Engineer: Which surface does this nanobody cover on its target, the XRE family transcriptional regulator from Pseudobdellovibrionaceae?

Target: MTTARNKRPKYGLRQLEKDFGPLTFARLLESHRLAEDLTQSQLAKKLRISRQKLNDFEHGRRFPSLRMAADFAEALGEHAPTWVSVVIEEMLRREDLDFRVTLAG

Starting nanobody: QVQLAETGGGLVQPGGARTLSCAASESYSIIYVMGWYRQAPGKPRELVAEIDRGGKTKYGDSLKGRFTISRDNAANTVNLQMNNLAPEDTALYYCNAVAIYGARYEEYWGQGTQVTVSS

The two are predicted to dock like this:
């Protein structure tokens, strides 16, 4: 058995982030909405926020608290620690800190 | 964690078409990208196509124009439409996914589905 069989070819994670960008809270919301075939009004209703506030989140004009990220994930049946981790890493990037987050449970 | 199931392989004549499908199991992981790699005998595995949750795509350099990746239904299923197939496209095609769980990126591979192009 060769190690090449178990490895991603040279197109690694850094190249993926270069090509597709890092995951953000805005992308989490928009991607979930589009995957569920929902309008902004419908998703805003599920999250119990206004359509305008959802639009602000999706366009990056508004940024969530960590509590809000967890609450949104729970309301959508998503994994709250992952959503919180995405927001924390986005916060770090905004401060020019290239740290990875690990949640211990 | 994430399990990937490929379908759609088989024998096809030169110039023909074929669609491969890959379904990812439900999990707490958020799939960042899904796509296809291929490996012909004696050659290294190479990128065919990838697509993210939002529909942005990336194709291997030698495959432009003949192959189209798309997402079907939810973000957990991707399809590869292959047109104008030639013997050089004969390979084992692997579904691949990069997923995020608690900010950790993890990589998953399917077992592969064989596409054979011969007259």
């Amino acid at each position: 058995m060769t190690t090449a069989r178990n490895k991603r070819p040279k197109y690694g994670l850094r190249q993926l982030e270069k090509d597709f960008g890092p995951l953000t809270f805005a992308r989490l919301l928009e991607s979930h909405r589009l995957a569920e075939d929902l309008t902004q009004s419908q998703l805003a209703k599920k999250l119990r926020i206004s359509r305008q506030k959802l639009n602000d989140f999706e366009h990056g004009r508004r940024f969530p608290s960590l509590r809000m990220a967890a609450d949104f994930a729970e309301a959508l049946g998503e994994h709250a620690p992952t959503w919180v981790s995405v927001v924390i890493e986005e916060m770090l990037r905004r401060e020019d800190l290239d740290f990875r987050v690990t949640l211990a449970g | 964690q994430v399990q990937l199931a490929e379908t759609g392989g088989g024998l096809v004549q030169p110039g023909g078409a074929r669609t491969l499908s890959c379904a990812a199991s439900e999990s707490y992981s958020i799939i960042y990208v899904m796509g296809w790699y291929r490996q012909a005998p004696g050659k290294p595995r190479e990128l065919v196509a990838e697509i993210d949750r939002g529909g942005k795509t990336k194709y291997g350099d030698s495959l432009k124009g003949r192959f189209t990746i798309s997402r079907d239904n939810a973000a957990n299923t991707v399809n590869l439409q292959m047109n104008n197939l030639a013997p050089e496209d004969t390979a084992l095609y692997y579904c691949n996914a990069v997923a995020i769980y608690g900010a950790r990126y993890e990589e998953y591979w399917g077992q592969g589905t064989q596409v054979t192009v011969s007259s």

Analyst: A largely helical one, where the target's hydrophobic L13, L16, F20, L23 and L28 lie alongside charged D19 and R27, with H79 and T82 further along. Numbering runs sequentially along each chain, with no antibody scheme. All structures and binding effects here are predictions from modelling, not measurements.

Engineer: With the starting design as parent, what does K58Y/G102L do?

Analyst: It is predicted to be very harmful. In the parent, K58 in CDR2 lies against target D19 and F20, and the backbone of G102 in CDR3 hydrogen-bonds to target T82. Leucine might crowd that close approach, but the mutant has no reliable pose in which to check.

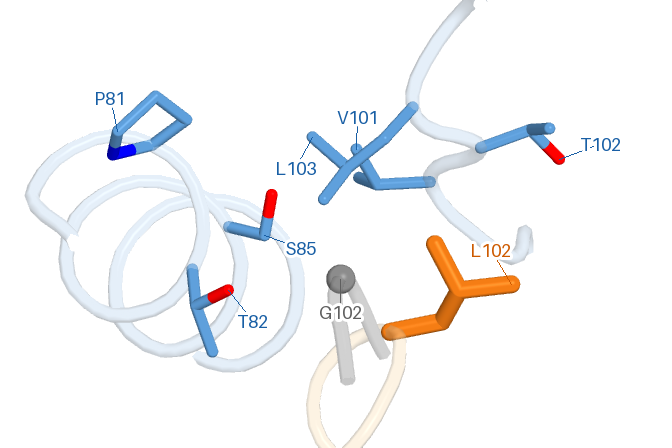
G102L near target P81, T82 and S85, with the old side chain gray, the new one orange and target residues blue. Only one of the repeated predictions is pictured each time, with dashes for its possible hydrogen bonds; only those that persist from model to model count as bonds in the text.

Engineer: What about D52N/A103Y?

Analyst: The modelled interaction gets weaker. In CDR2, N52 still touches target F20, but the neutral amide gives up aspartate's salt bridge to target R27. In CDR3, Y103 meets target T102 where alanine met target V101, and the binder shifts. The lost charge pair is a plausible cause, though tyrosine may contribute.

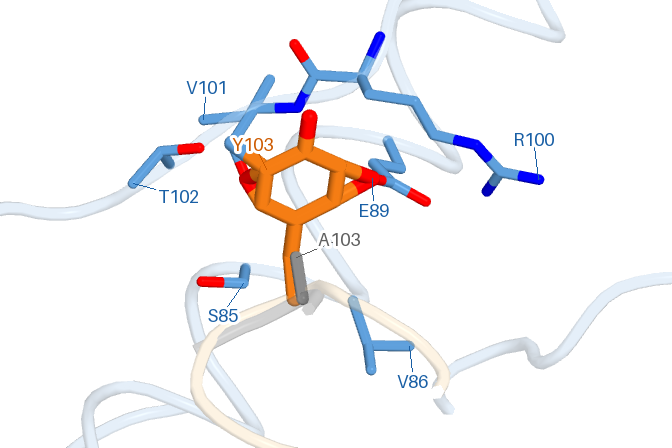
A103Y beside target E89, V101 and T102.

Engineer: How does S29F/K56R fare?

Analyst: This mutant is predicted to be harmful. Neither serine nor phenylalanine at CDR1 position 29 holds the target steadily. In CDR2, R56 hydrogen-bonds to the backbone of target F20, where lysine reached that of D19, and brings positive charge near target R27. The pose moves, costing binder Y101 its hydrogen bond to target H79.

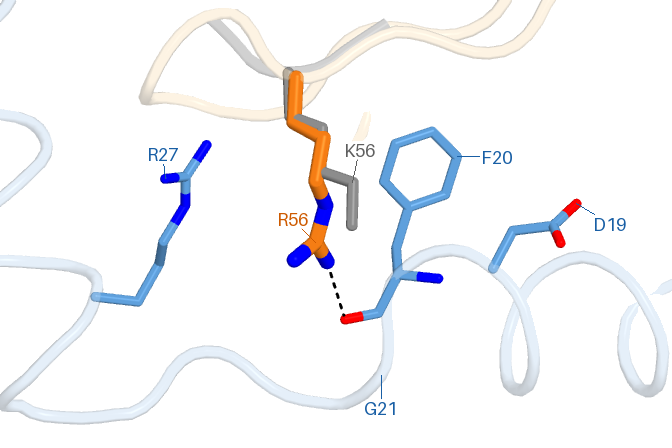
K56R near target D19, F20 and R27, with the old binder laid onto the new pose.

Engineer: And K58N/Y101R?

Analyst: The modelled interaction becomes much weaker, and no dependable pose emerges. In the parent, Y101 in CDR3 both rests against target H79 and hydrogen-bonds to it. Flexible, charged arginine may be a poor substitute for that ring, but binder K58, beside target D19 and F20, changes too.

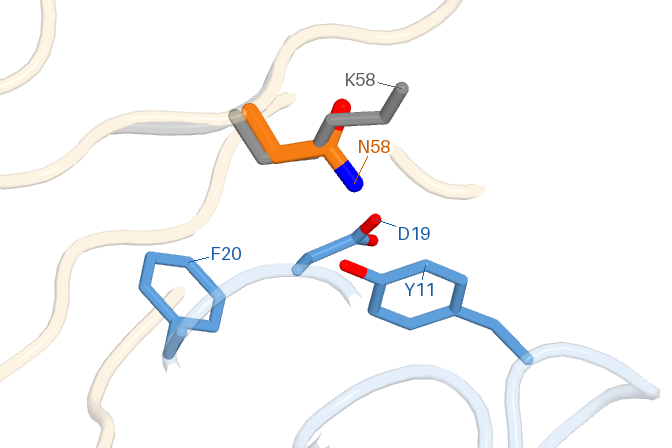
K58N near target Y11, D19 and F20, with the mutant laid onto the parent's pose.

Engineer: What happens with V33E/G102Q?

Analyst: They are predicted to be harmful together. V33 in CDR1 sits against target L16 and F20, a greasy patch that probably suits a carboxylate poorly, and E33 only grazes target G12 and L16. As the binder moves, its backbone hydrogen bond at position 102 switches from target T82 to target R100.

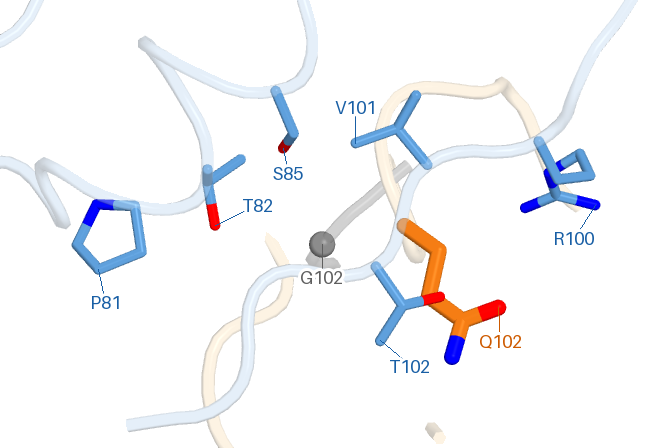
G102Q with target T82, S85 and R100.

Engineer: What if the mutations are K56R/K58N?

Analyst: The modelled interaction gets much stronger, and this mutant becomes the parent. Binder N58 hydrogen-bonds to target D19, which lysine merely leaned on, while R56 stays on target F20 despite the nearby positive R27. The shifted pose adds a salt bridge from binder R53 to target E78 and a hydrogen bond from binder E107 to the target's Y11 backbone. Both mutations appeared earlier in harmful pairs, so their effect seems to depend on their partners.

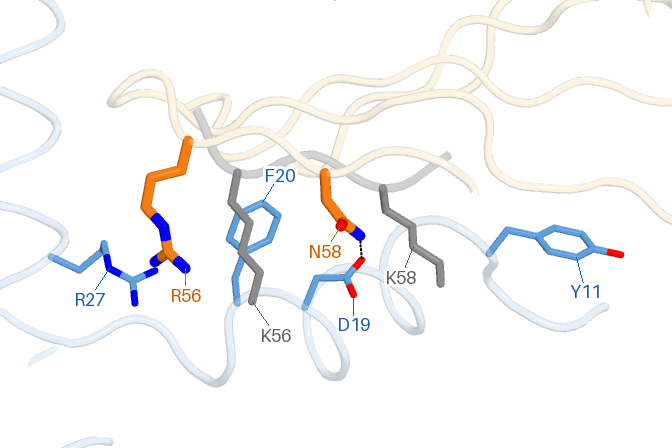
K56R/K58N beside target D19, F20 and R27.

Engineer: On that parent, what does Y101R/A103S do?

Analyst: It is predicted to be severely harmful. Binder R101 loses both of tyrosine's interactions with target H79 and only brushes T82. Binder S103 trades alanine's contact with target V101 for a hydrogen bond to the target's L103 backbone. Y101R has now featured in two large losses, suggesting that the tyrosine matters.

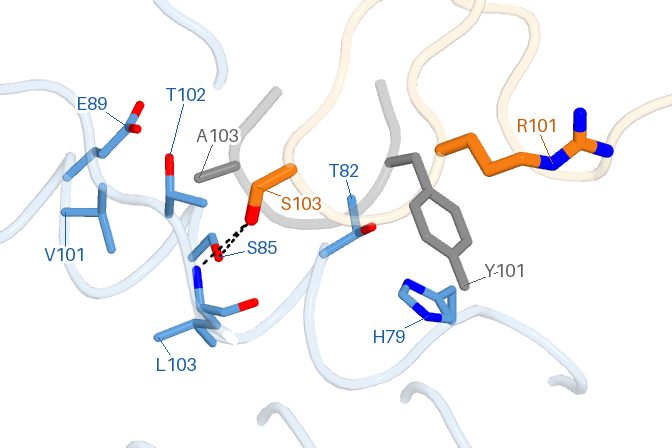
Y101R/A103S with target H79, T82, V101 and L103.

Engineer: How about R53S/G54H, in CDR2?

Analyst: The modelled interaction weakens sharply, leaving no trustworthy pose. Serine cannot reproduce the salt bridge from binder R53 to target E78. Binder G54 skims target S31 and L34, where a histidine ring might not fit. Either could explain the loss.

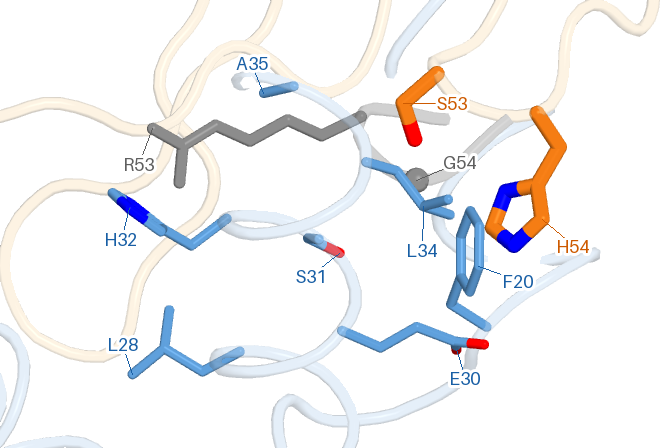
R53S/G54H facing target S31, H32 and L34.

Engineer: What comes of Y32G/Y105W?

Analyst: A much weaker modelled interaction. Y32 in CDR1 lies against target L23 and R27 and hydrogen-bonds to the latter, whereas glycine keeps no lasting contact. In CDR3, Y105 covers target L13 and L16, while the larger tryptophan sits on L16 and L23. Stripping the ring from position 32 is a likely cost, though the pose also shifts.

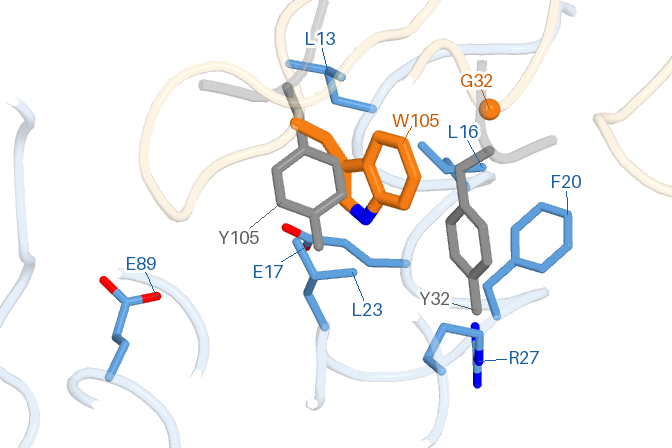
Y32G/Y105W with target L13, L16, L23 and R27.

Engineer: And I30V/I100F?

Analyst: The pair is predicted to be harmful. I30 in CDR1 lightly touches target L28, E78, T82 and W83, and the shorter valine loses that reach. In CDR3, F100 keeps isoleucine's contact with target T82 and adds L13, but binder V98 leaves target L16. With gains and losses mixed, the contacts give no clear explanation.

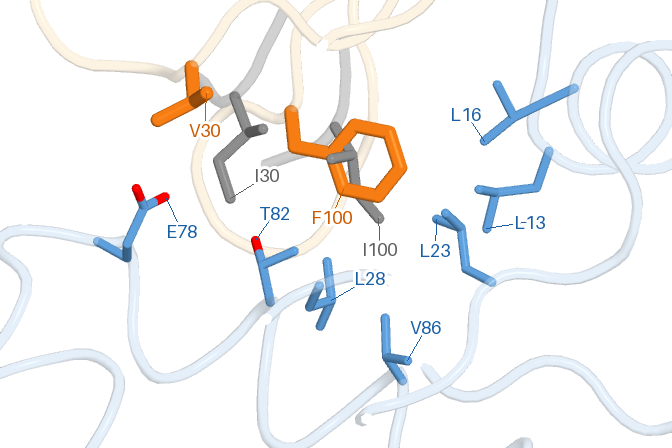
I30V/I100F near target L13, L28 and T82.

Engineer: What does I100T/Y101N do?

Analyst: The modelled interaction gets far weaker. Binder I100 and Y101 hold target T82 and H79 respectively, and neither replacement keeps a steady contact. These smaller, polar side chains probably offer too little surface to seat the loop.

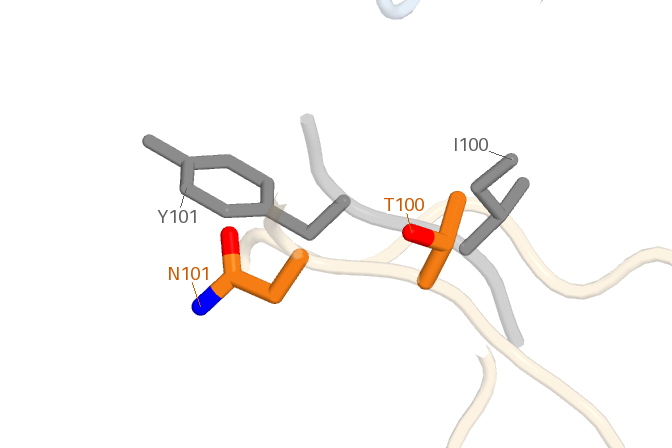
I100T/Y101N, with the old binder laid onto the new pose and no target residue near enough to draw.

Engineer: How does G54E/Y105K turn out?

Analyst: It is predicted to do great harm, with no convincing pose. Lysine puts a charge where binder Y105 covers target L13 and L16, and glutamate adds bulk and charge at binder position 54, beside target S31 and L34. Both look like poor matches, though their effects cannot be separated.

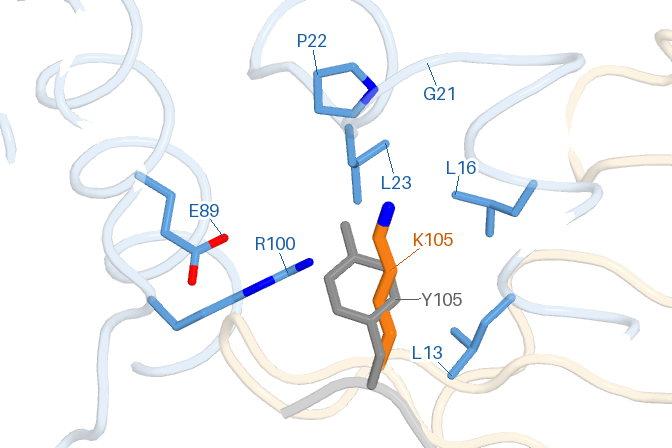
Y105K near target L13, L16 and L23, with the mutant laid onto the parent's pose.

Engineer: What about R56M/A103M?

Analyst: This mutant is predicted to be helpful and becomes the parent. Binder M56 keeps the contact with target F20 without placing a positive charge near R27. Binder M103 reaches target S85 and E89, where alanine touched target V101. Binder D52 also regains its salt bridge to target R27, and R53 hydrogen-bonds to target S31 and the L28 backbone. Less repulsion and a longer reach may both contribute.

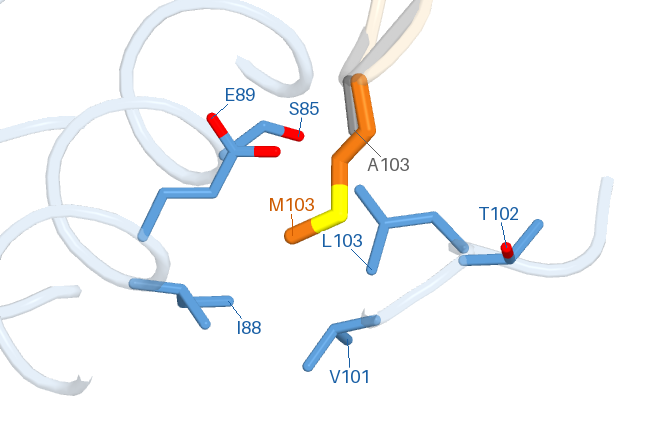
A103M beside target S85, E89 and V101.

Engineer: From there, what does D52Q/G54T do?

Analyst: The modelled interaction is much weaker, and the pose is uncertain. Glutamine removes the charge that pairs binder D52 with target R27. Threonine adds a branched side chain where binder G54 passes close to target R27, S31 and L34, possibly crowding them.

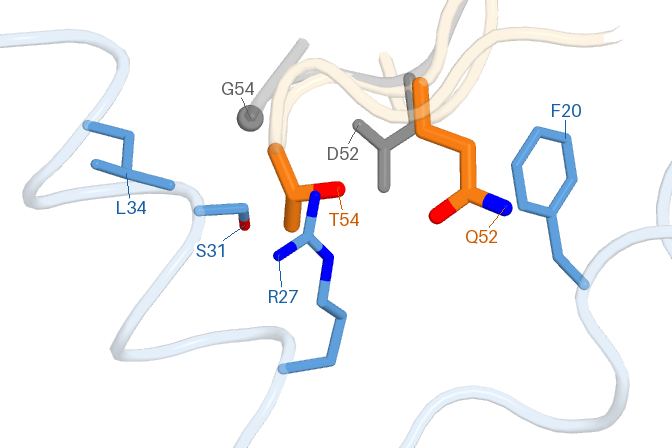
D52Q/G54T near target F20, R27 and S31, with the mutant laid onto the parent's pose.

Engineer: And D52E/M56R?

Analyst: It is predicted to be harmless, with about the same result, so the parent stays. Binder E52 preserves both the contact with target F20 and the salt bridge to R27, suggesting that charge matters more than length. Binder R56 lies against those same residues, so its like charge appears tolerable, at least alongside E52.

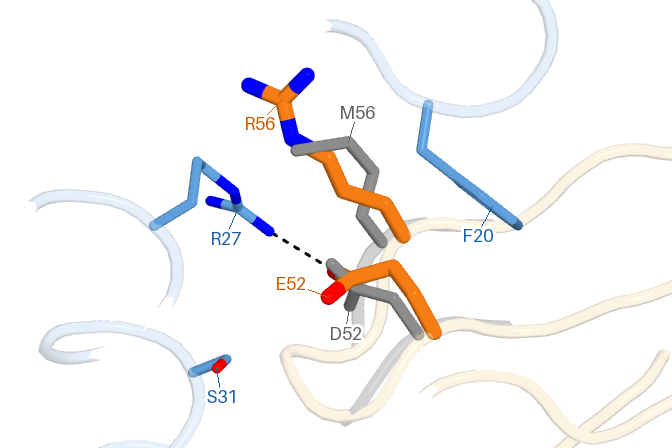
D52E/M56R with target F20, R27 and S31.

Engineer: What happens with I30V/G54Y?

Analyst: The modelled interaction weakens greatly, and no reliable pose remains. Valine shortens binder I30, which rests on target T82, while tyrosine puts a large ring at position 54, near target S31. Every replacement of G54 accompanies a loss of pose, which suggests a need for glycine, although none comes alone.

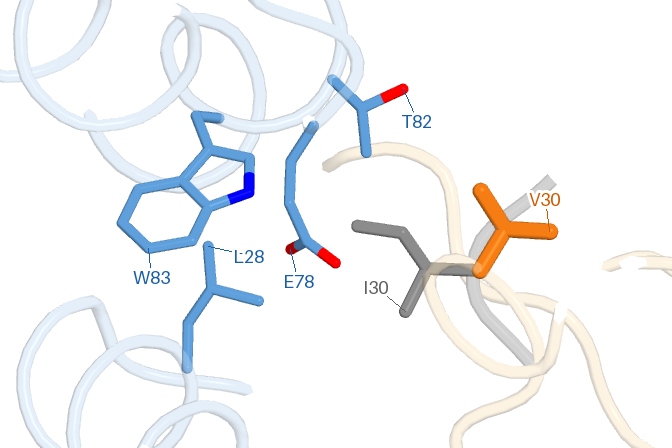
I30V near target L28, T82 and W83, with the mutant laid onto the parent's pose.

Engineer: Which design is best overall?

Analyst: The one carrying K56M/K58N/A103M. Its modelled interaction is much stronger than the starting design's, and its interface is predicted with confidence.

Final nanobody: QVQLAETGGGLVQPGGARTLSCAASESYSIIYVMGWYRQAPGKPRELVAEIDRGGMTNYGDSLKGRFTISRDNAANTVNLQMNNLAPEDTALYYCNAVAIYGMRYEEYWGQGTQVTVSS

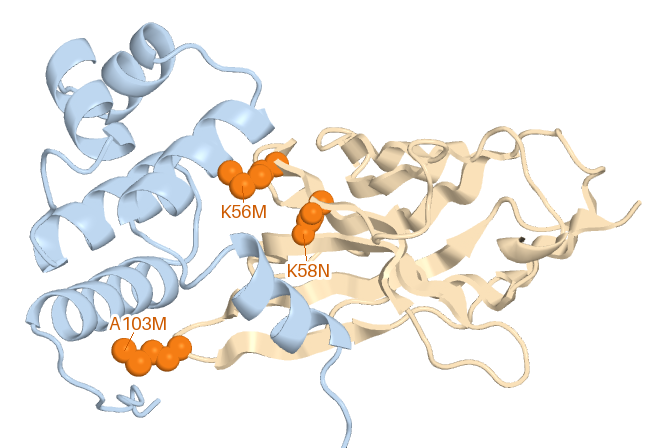
The whole final complex, with the target pale blue, the binder pale orange and side chains that differ from the start as orange spheres.

Engineer: So what does this target want from a binder?

Analyst: The predictions favor hydrophobic cover for its L13, L16, F20 and L23, supplied by binder Y32, V33, Y105 and methionine at 56, where arginine can also serve. Around that patch they favor matched polar partners: an acid at binder position 52 for target R27, arginine at 53 for target E78 and S31, and asparagine at 58 for target D19. They also favor binder Y101 on target H79, I30 and I100 on target T82, and M103 reaching target S85 and E89.

Since the mutations all come in pairs, individual roles remain inferences. With that caution, the predictions favor keeping glycine at binder positions 54 and 102, and avoiding charges at 33 and 105, a neutral residue at 52, or loss of the rings at 32 and 101.